The target is the basal-body rod modification protein FlgD from Marinobacterium lacunae.

Target sequence: MFMELLIAQLQNQDPTDPTDTAEYMNQMATLTQVESTMALSDSLEELSSSLSTSQKALQASSLVGQNIFVEAETAELDDSGTIDGAFVLSTSASDVRYTVYDSEGNRVDQISLGSQLSGTQNFTWNGAGNEAGTYTVVVEADTGDGYEEITAYLPQNVNSVTLGTSGSSLTINTDLGQFTMDDVLQIG

Starting minibinder: SVEITISLVNGYLEIAPDSSEERAARFHAKVFEFLLRREGKTFEVLREKLGENAWRVSIYVPQ

Predicted structure:
């Protein structure tokens, strides 16, 4: 753009005139300097973008091997003997309960948490005595009209993270699938 | 364009810029090398051609 405008202006001058020759050479020197400055500026912008992306990727590397809480129906019961979970209430509830089912669909537990304030609330199911494996967790809240199922956020281990150059959101890869940071309620 | 994947592999953090262009993968790998050296980290680099238009430069950082 800029170079095209400058070239058009120079094309209206007679470079063979001695006075015009001095002005032409000054304009050419200025154009060369501007063009060099623009090339350096573009290179600095590209490097700045690459550094920002790489720093974000390195910061996101702390997620690898961690658990993220995302919308999910299932979670793994492992050596810890527990399953953590969370839910978000837009208004307080007179009771919140969660029901745990084994992989065959049998109900293995149901826990009432009592009244809960609005906001993000956490729970831990003590699964001691149950086989390791995949369990389904269903959370229900009673906000005055009986129990209704609400979204459960359950932990998923992060296998890897992926980030593209400029403008890409971070992709968090788990056994359940791919997520972005917007999908993550909490970490750990 | 370049995609950067970071994962755990056998006790190493693997930082893997991938691109259809070799120069782009190498450039981003060099940016990671600079950042890692600034933090005092040791690392090893592996350059691979994964396919006709698929290049990866993997950086392994001991955990």
């Amino acid at each position: 753009m800029f170079m095209e405008l400058l070239i058009a202006q120079l094309q209206n001058q007679d470079p063979t005139d001695p006075t015009d020759t001095a002005e032409y050479m000054n304009q050419m020197a200025t154009l060369t300097q501007v063009e060099s400055t623009m090339a350096l500026s573009d290179s600095l912008e590209e490097l700045s973008s690459s550094l920002s992306t790489s720093q974000k990727a390195l910061q996101a590397s702390s997620l690898v091997g961690q658990n993220i809480f995302v919308e999910a129906e299932t979670a793994e019961l492992d050596d810890s003997g527990t399953i953590d979970g969370a839910f978000v209430l837009s208004t307080s509830a007179s009771d919140v309960r969660y029901t745990v089912y084994d992989s065959e669909g049998n109900r293995v537990d149901q826990i009432s948490l009592g009244s809960q304030l609005s906001g993000t609330q956490n729970f831990t199911w003590n699964g001691a005595g149950n086989e390791a494996g995949t369990y389904t967790v269903v959370v229900e809240a009673d906000t005055g009209d009986g129990y209704e199922e609400i979204t459960a956020y359950l932990p998923q281990n992060v296998n890897s993270v992926t980030l593209g150059t400029s403008g890409s959101s971070l992709t968090i890869n788990t056994d359940l699938g791919q997520f972005t940071m917007d999908d993550v309620l909490q970490i750990g | 364009s370049v995609e950067i994947t970071i994962s755990l592999v056998n006790g190493y953090l693997e930082i893997a810029p991938d691109s259809s262009e070799e120069r782009a993968a190498r450039f981003h790998a060099k940016v990671f090398e600079f950042l890692l050296r600034r933090e005092g980290k040791t690392f090893e680099v592996l350059r691979e051609k994964l396919g006709e238009n698929a290049w990866r430069v993997s950086i392994y950082v001991p955990q």

The structures and binding effects below all come from computational prediction, so take them as plausible estimates rather than measurements.

The first mutant is T5S. Binder T5 sits in the first strand and hydrogen bonds to target T162. Carrying T5S, the binder is predicted to be weaker than the current lead, which for now is the starting design. The model cannot place it reliably. Serine keeps the hydroxyl but loses the β-branch, so threonine may matter for favoring a strand and orienting that hydroxyl.

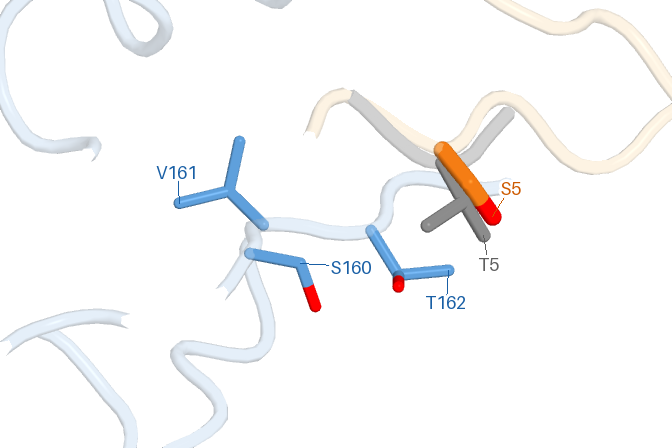
T5S beside target S160, V161 and T162, with the old side chain gray, the new one orange and target residues blue. Each close-up shows one of several predicted models, with close polar atoms joined by dashes; the text follows the consensus of the predictions, so the two can differ.

F27T changes a residue in the binder's first helix that rests against target L47. Predicted binding suffers. The threonine only grazes target V34, M38 and S50, and binder L13 takes over from L8 against target V64. A small polar side chain probably cannot replace the ring's hydrophobic contact with the leucine.

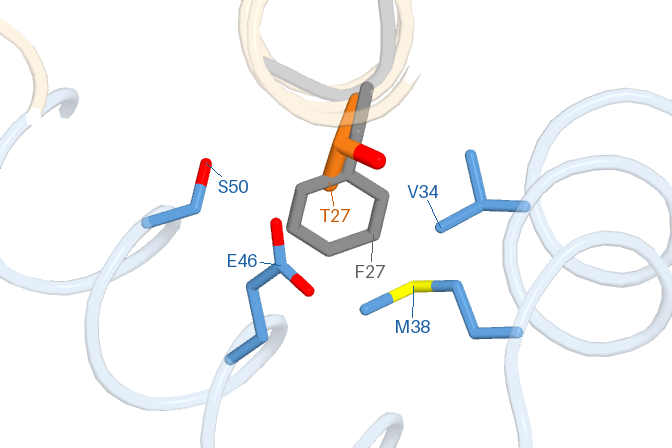
F27T with target V34, M38, E46 and S50, the old binder superimposed on the new pose.

Next is I4H, in the binder's first strand, where I4 makes a backbone hydrogen bond with target L163. I4H is expected to impair binding severely, and no dependable binding mode emerges. Histidine has the same backbone groups, so the likely loss is isoleucine's strand preference and nonpolar shape.

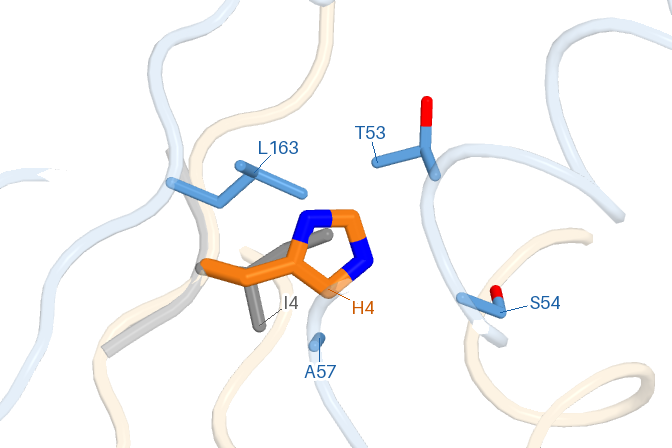
I4H with target T53, S54, A57 and L163.

I6P replaces a binder strand residue that packs against target A57, S61 and V161 and also pairs with the V161 backbone. The substitution is predicted to be highly unfavorable for binding, leaving the complex uncertain. Proline has no amide hydrogen and fits poorly in a regular strand, so it probably disrupts both pairing and packing.

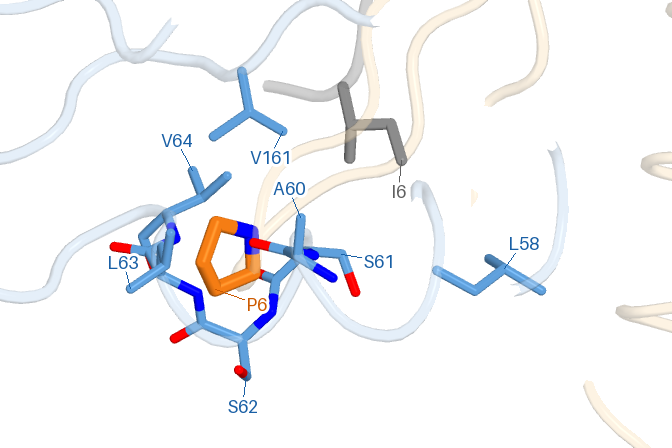
I6P superimposed on the earlier design's pose, with target L58, A60, S61, S62, L63, V64 and V161.

H28R is in the binder's first helix, where the histidine hydrogen bonds to target S50 and lies against S50 and T165. With H28R, the binder is modelled as weaker than the current lead. Arginine still touches S50 but loses the hydrogen bond and the T165 contact. Elsewhere, binder I4 picks up target A57, and binder L13 replaces L8 against target V64. A long side chain that only donates hydrogen bonds may be a poor match for this serine.

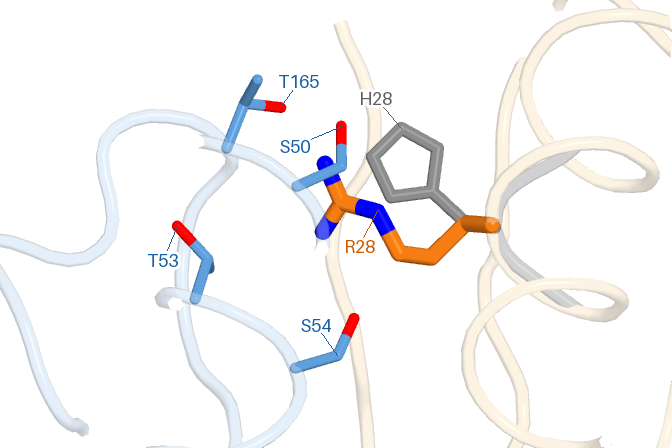
H28R with target S50, T53, S54 and T165, the old binder superimposed on the new pose.

I6W returns to the binder isoleucine lying against target A57, S61 and V161. Predicted binding suffers badly, and the binder has no well-defined placement. The indole is probably too large for the space between the target's helix and strand.

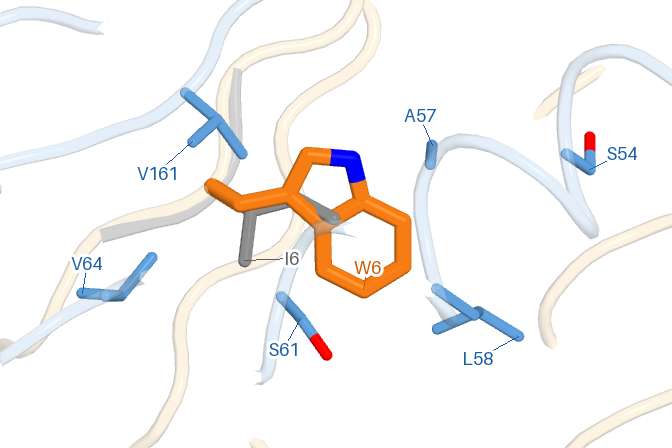
I6W superimposed on the earlier design's pose, with target S54, A57, L58, S61, V64 and V161.

I6Y puts tyrosine in place of the same isoleucine, with its contacts to target A57, S61 and V161. It is predicted to impair binding severely, and the model does not settle on a complex. As with tryptophan, a rigid ring likely crowds a site that suits a compact aliphatic group.

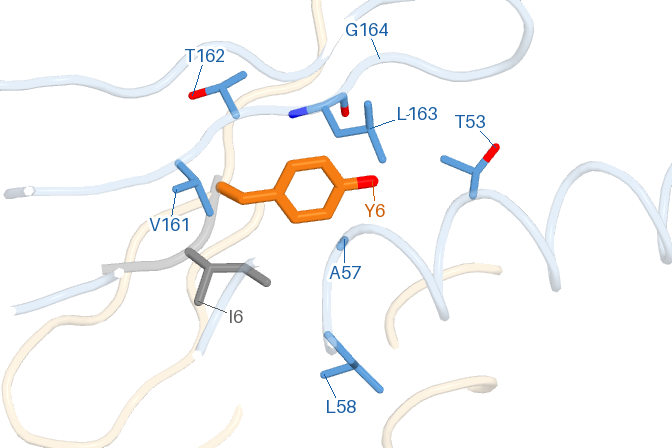
I6Y superimposed on the earlier design's pose, with target T53, A57, L58, V161, T162, L163 and G164.

V2Y alters the loop leading into the binder's first strand, where V2 forms a backbone hydrogen bond with target T165. V2Y is predicted to be unfavorable for binding, and its placement is unreliable. That backbone contact does not explain a side-chain preference, though valine may help keep the segment extended.

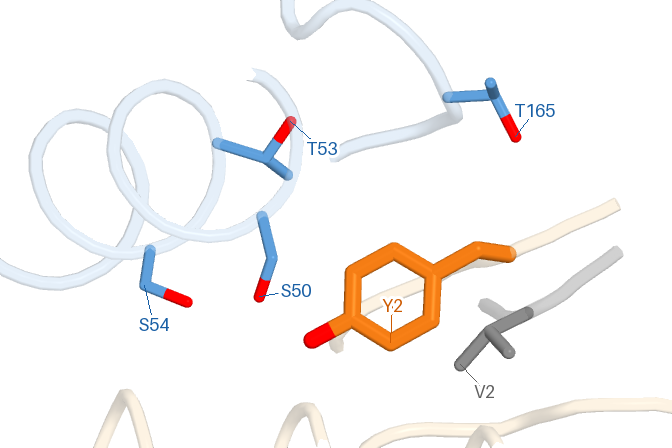
V2Y with target S50, T53, S54 and T165.

T5Q swaps out the binder threonine that hydrogen bonds to target T162. Carrying it, the binder is expected to be far weaker than the current lead. No trustworthy complex is produced. Glutamine and serine can both hydrogen bond, so polarity alone seems insufficient, and threonine's short, branched shape is the likelier requirement.

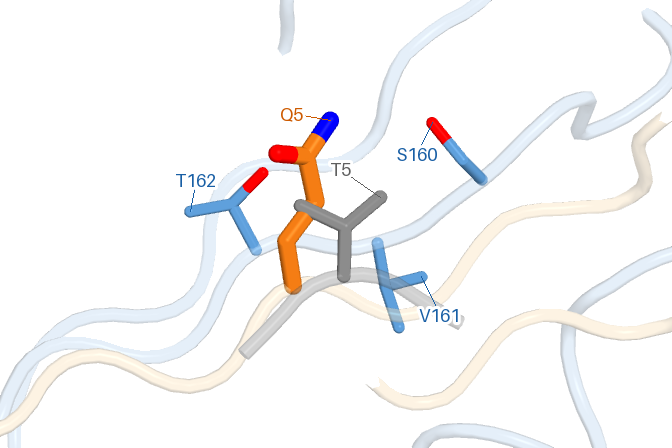
T5Q with target S160, V161 and T162.

With I6M, methionine replaces the binder isoleucine that meets target A57, S61 and V161. Binding is expected to suffer, though less than with proline or the aromatics. The docking is again uncertain. Methionine preserves the hydrophobicity, which may soften the loss, but it is flexible and lacks the β-branch.

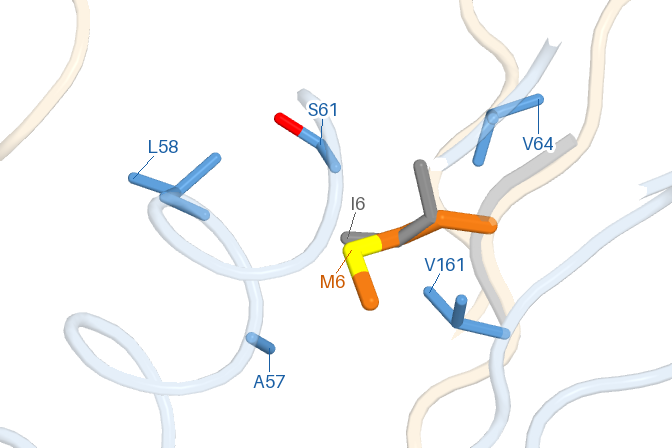
I6M superimposed on the earlier design's pose, with target A57, L58, S61, V64 and V161.

L35Q changes a leucine in the binder's first helix that contacts target L51, S54, Q55 and L58. It makes little difference to predicted binding, and the current lead stays. Glutamine keeps the L51 contact and hydrogen bonds to S54, but no longer packs against Q55 or L58. The new polar interaction may offset the lost packing on this mixed surface.

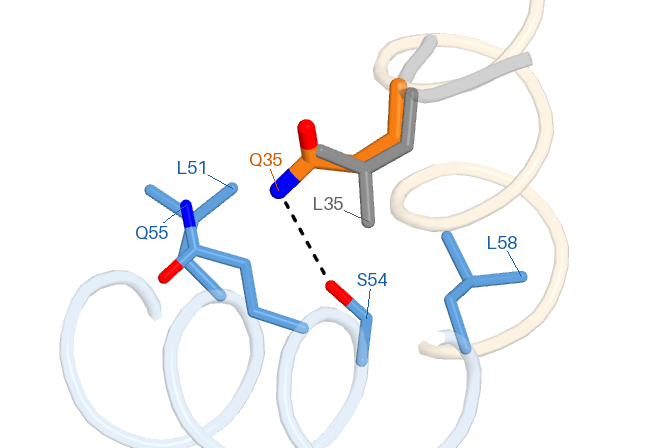
L35Q with target L51, S54, Q55 and L58.

V2N revisits the binder valine whose backbone bonds to target T165. It is predicted to be strongly unfavorable for binding, with no convincing bound arrangement. Asparagine favors extended structure less than either valine or tyrosine, which could explain why it fares worse than V2Y.

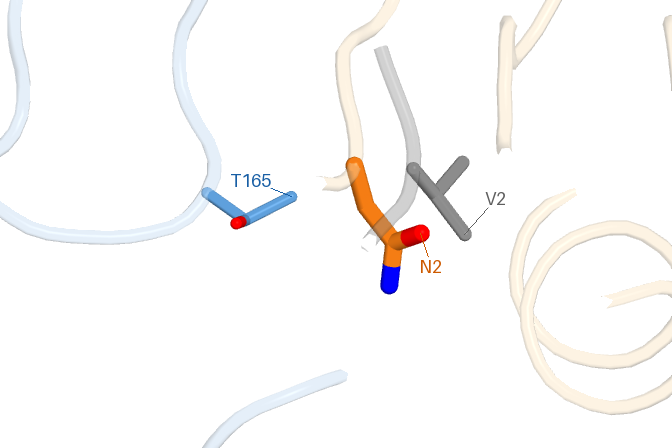
V2N with target T165.

I4L exchanges the binder isoleucine paired with the backbone of target L163 for its isomer. With this substitution, the binder is predicted to be much weaker than the current lead, and the model cannot position it with confidence. Leucine is just as large and about as hydrophobic. Taken with I4H, this suggests that branching at the β-carbon is what counts.

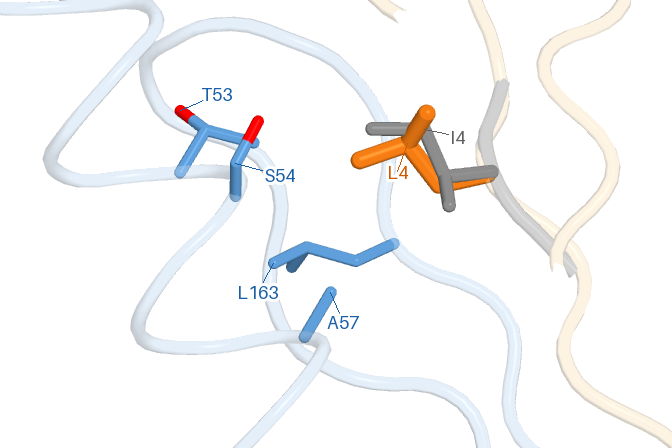
I4L superimposed on the earlier design's pose, with target T53, S54, A57 and L163.

I6T puts threonine where the binder's isoleucine packs against target A57, S61 and V161. Predicted binding drops sharply, and the bound geometry is unresolved. Threonine is β-branched but smaller and polar, so branching alone is apparently not enough. The substitutions here together suggest a need for isoleucine's size, shape and hydrophobicity at once.

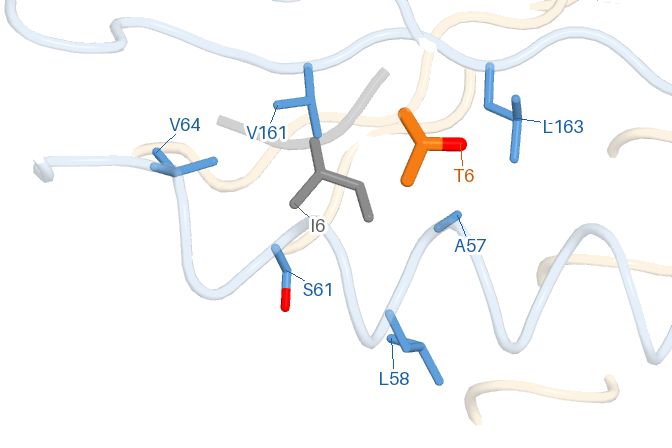
I6T superimposed on the earlier design's pose, with target A57, L58, S61, V64, V161 and L163.

P17L is in the binder's second strand, where the proline has no consistent contact with the target. P17L is predicted to improve binding, and this mutant becomes the current lead. The leucine also stays clear of the target, so contacts do not explain the gain. Removing a proline from a strand may steady the binder's own fold.

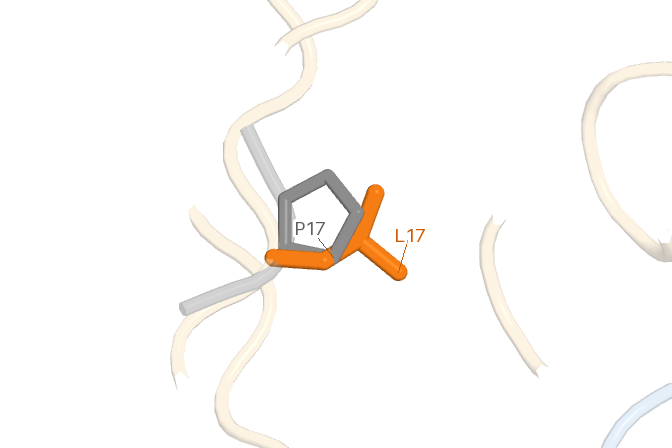
P17L, with no target residue near enough to be drawn.

L8A, made on top of P17L, shortens a residue in the binder's first strand that rests on target V64. It is predicted to be roughly neutral for binding and is not carried forward. Alanine only brushes target V64 and N159, and binder I6 loses its packing against target V161. Those contacts apparently contribute little.

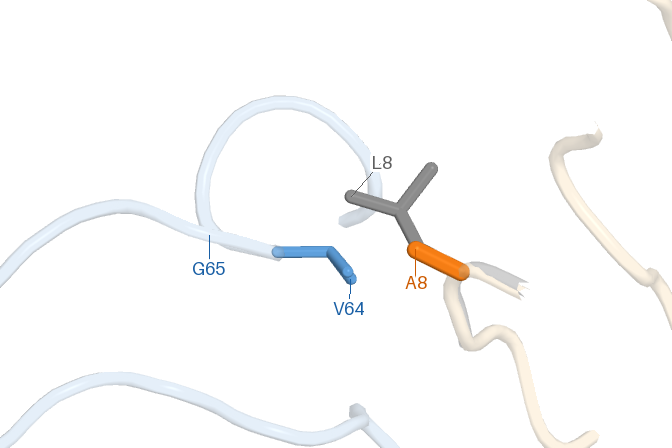
L8A with target V64 and G65.

H28E, also on the P17L background, replaces the binder histidine that hydrogen bonds to target S50 and touches S50 and T165. Carrying H28E, the binder is expected to be stronger than the current lead, and it takes over that role. Glutamate hydrogen bonds to both S50 and S54 while keeping the T165 contact. These serines lie a helical turn apart, and a carboxylate can accept from both hydroxyls. Arginine cannot, which fits its opposite result.

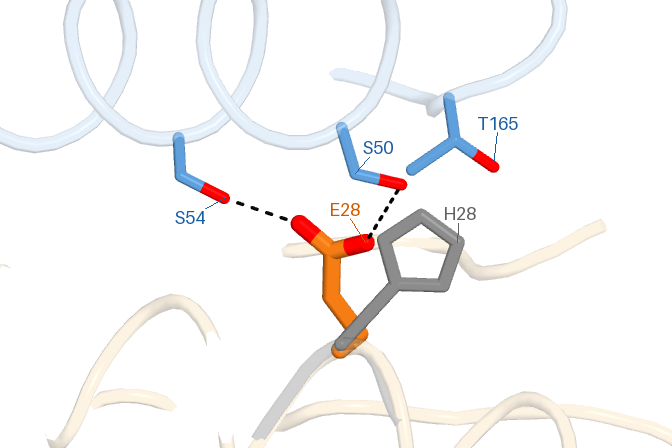
H28E with target S50, S54 and T165, the old binder superimposed on the new pose.

The best design overall is P17L+H28E, which has a confidently modelled interface and is predicted to bind far better than the starting design.

Final sequence: SVEITISLVNGYLEIALDSSEERAARFEAKVFEFLLRREGKTFEVLREKLGENAWRVSIYVPQ

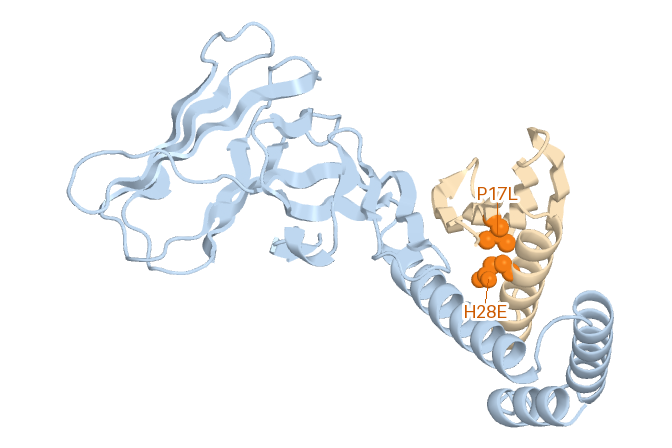
The whole final complex, with the target pale blue, the binder pale orange and the side chains that differ from the start as orange spheres.

For this target, the predictions favor a binder that pairs a strand with the backbone of target V161, L163 and T165 while laying a helix along the target's E46 to L58 stretch. The strand and its lead-in are the sensitive part. Keep the β-branched binder residues V2, I4, T5 and I6, with T5 hydrogen bonding to target T162 and I6 packing against target A57 and S61. Every substitution tried at these positions lowers predicted binding, even conservative ones such as I4L and T5S. At position 6, avoid proline, aromatics and small polar residues in particular.

On the binder's helix, the predictions favor a large hydrophobic residue at 27 against target L47, where threonine falls short, and glutamate at 28 for target S50 and S54, where arginine should be avoided. Binder V31 and F32 pack against the same target helix and L13 against target S61, though none of these was varied. There is more freedom at binder position 35, which takes leucine or glutamine, and at 8, which takes leucine or alanine. Away from the interface, the predictions prefer leucine to proline at binder position 17.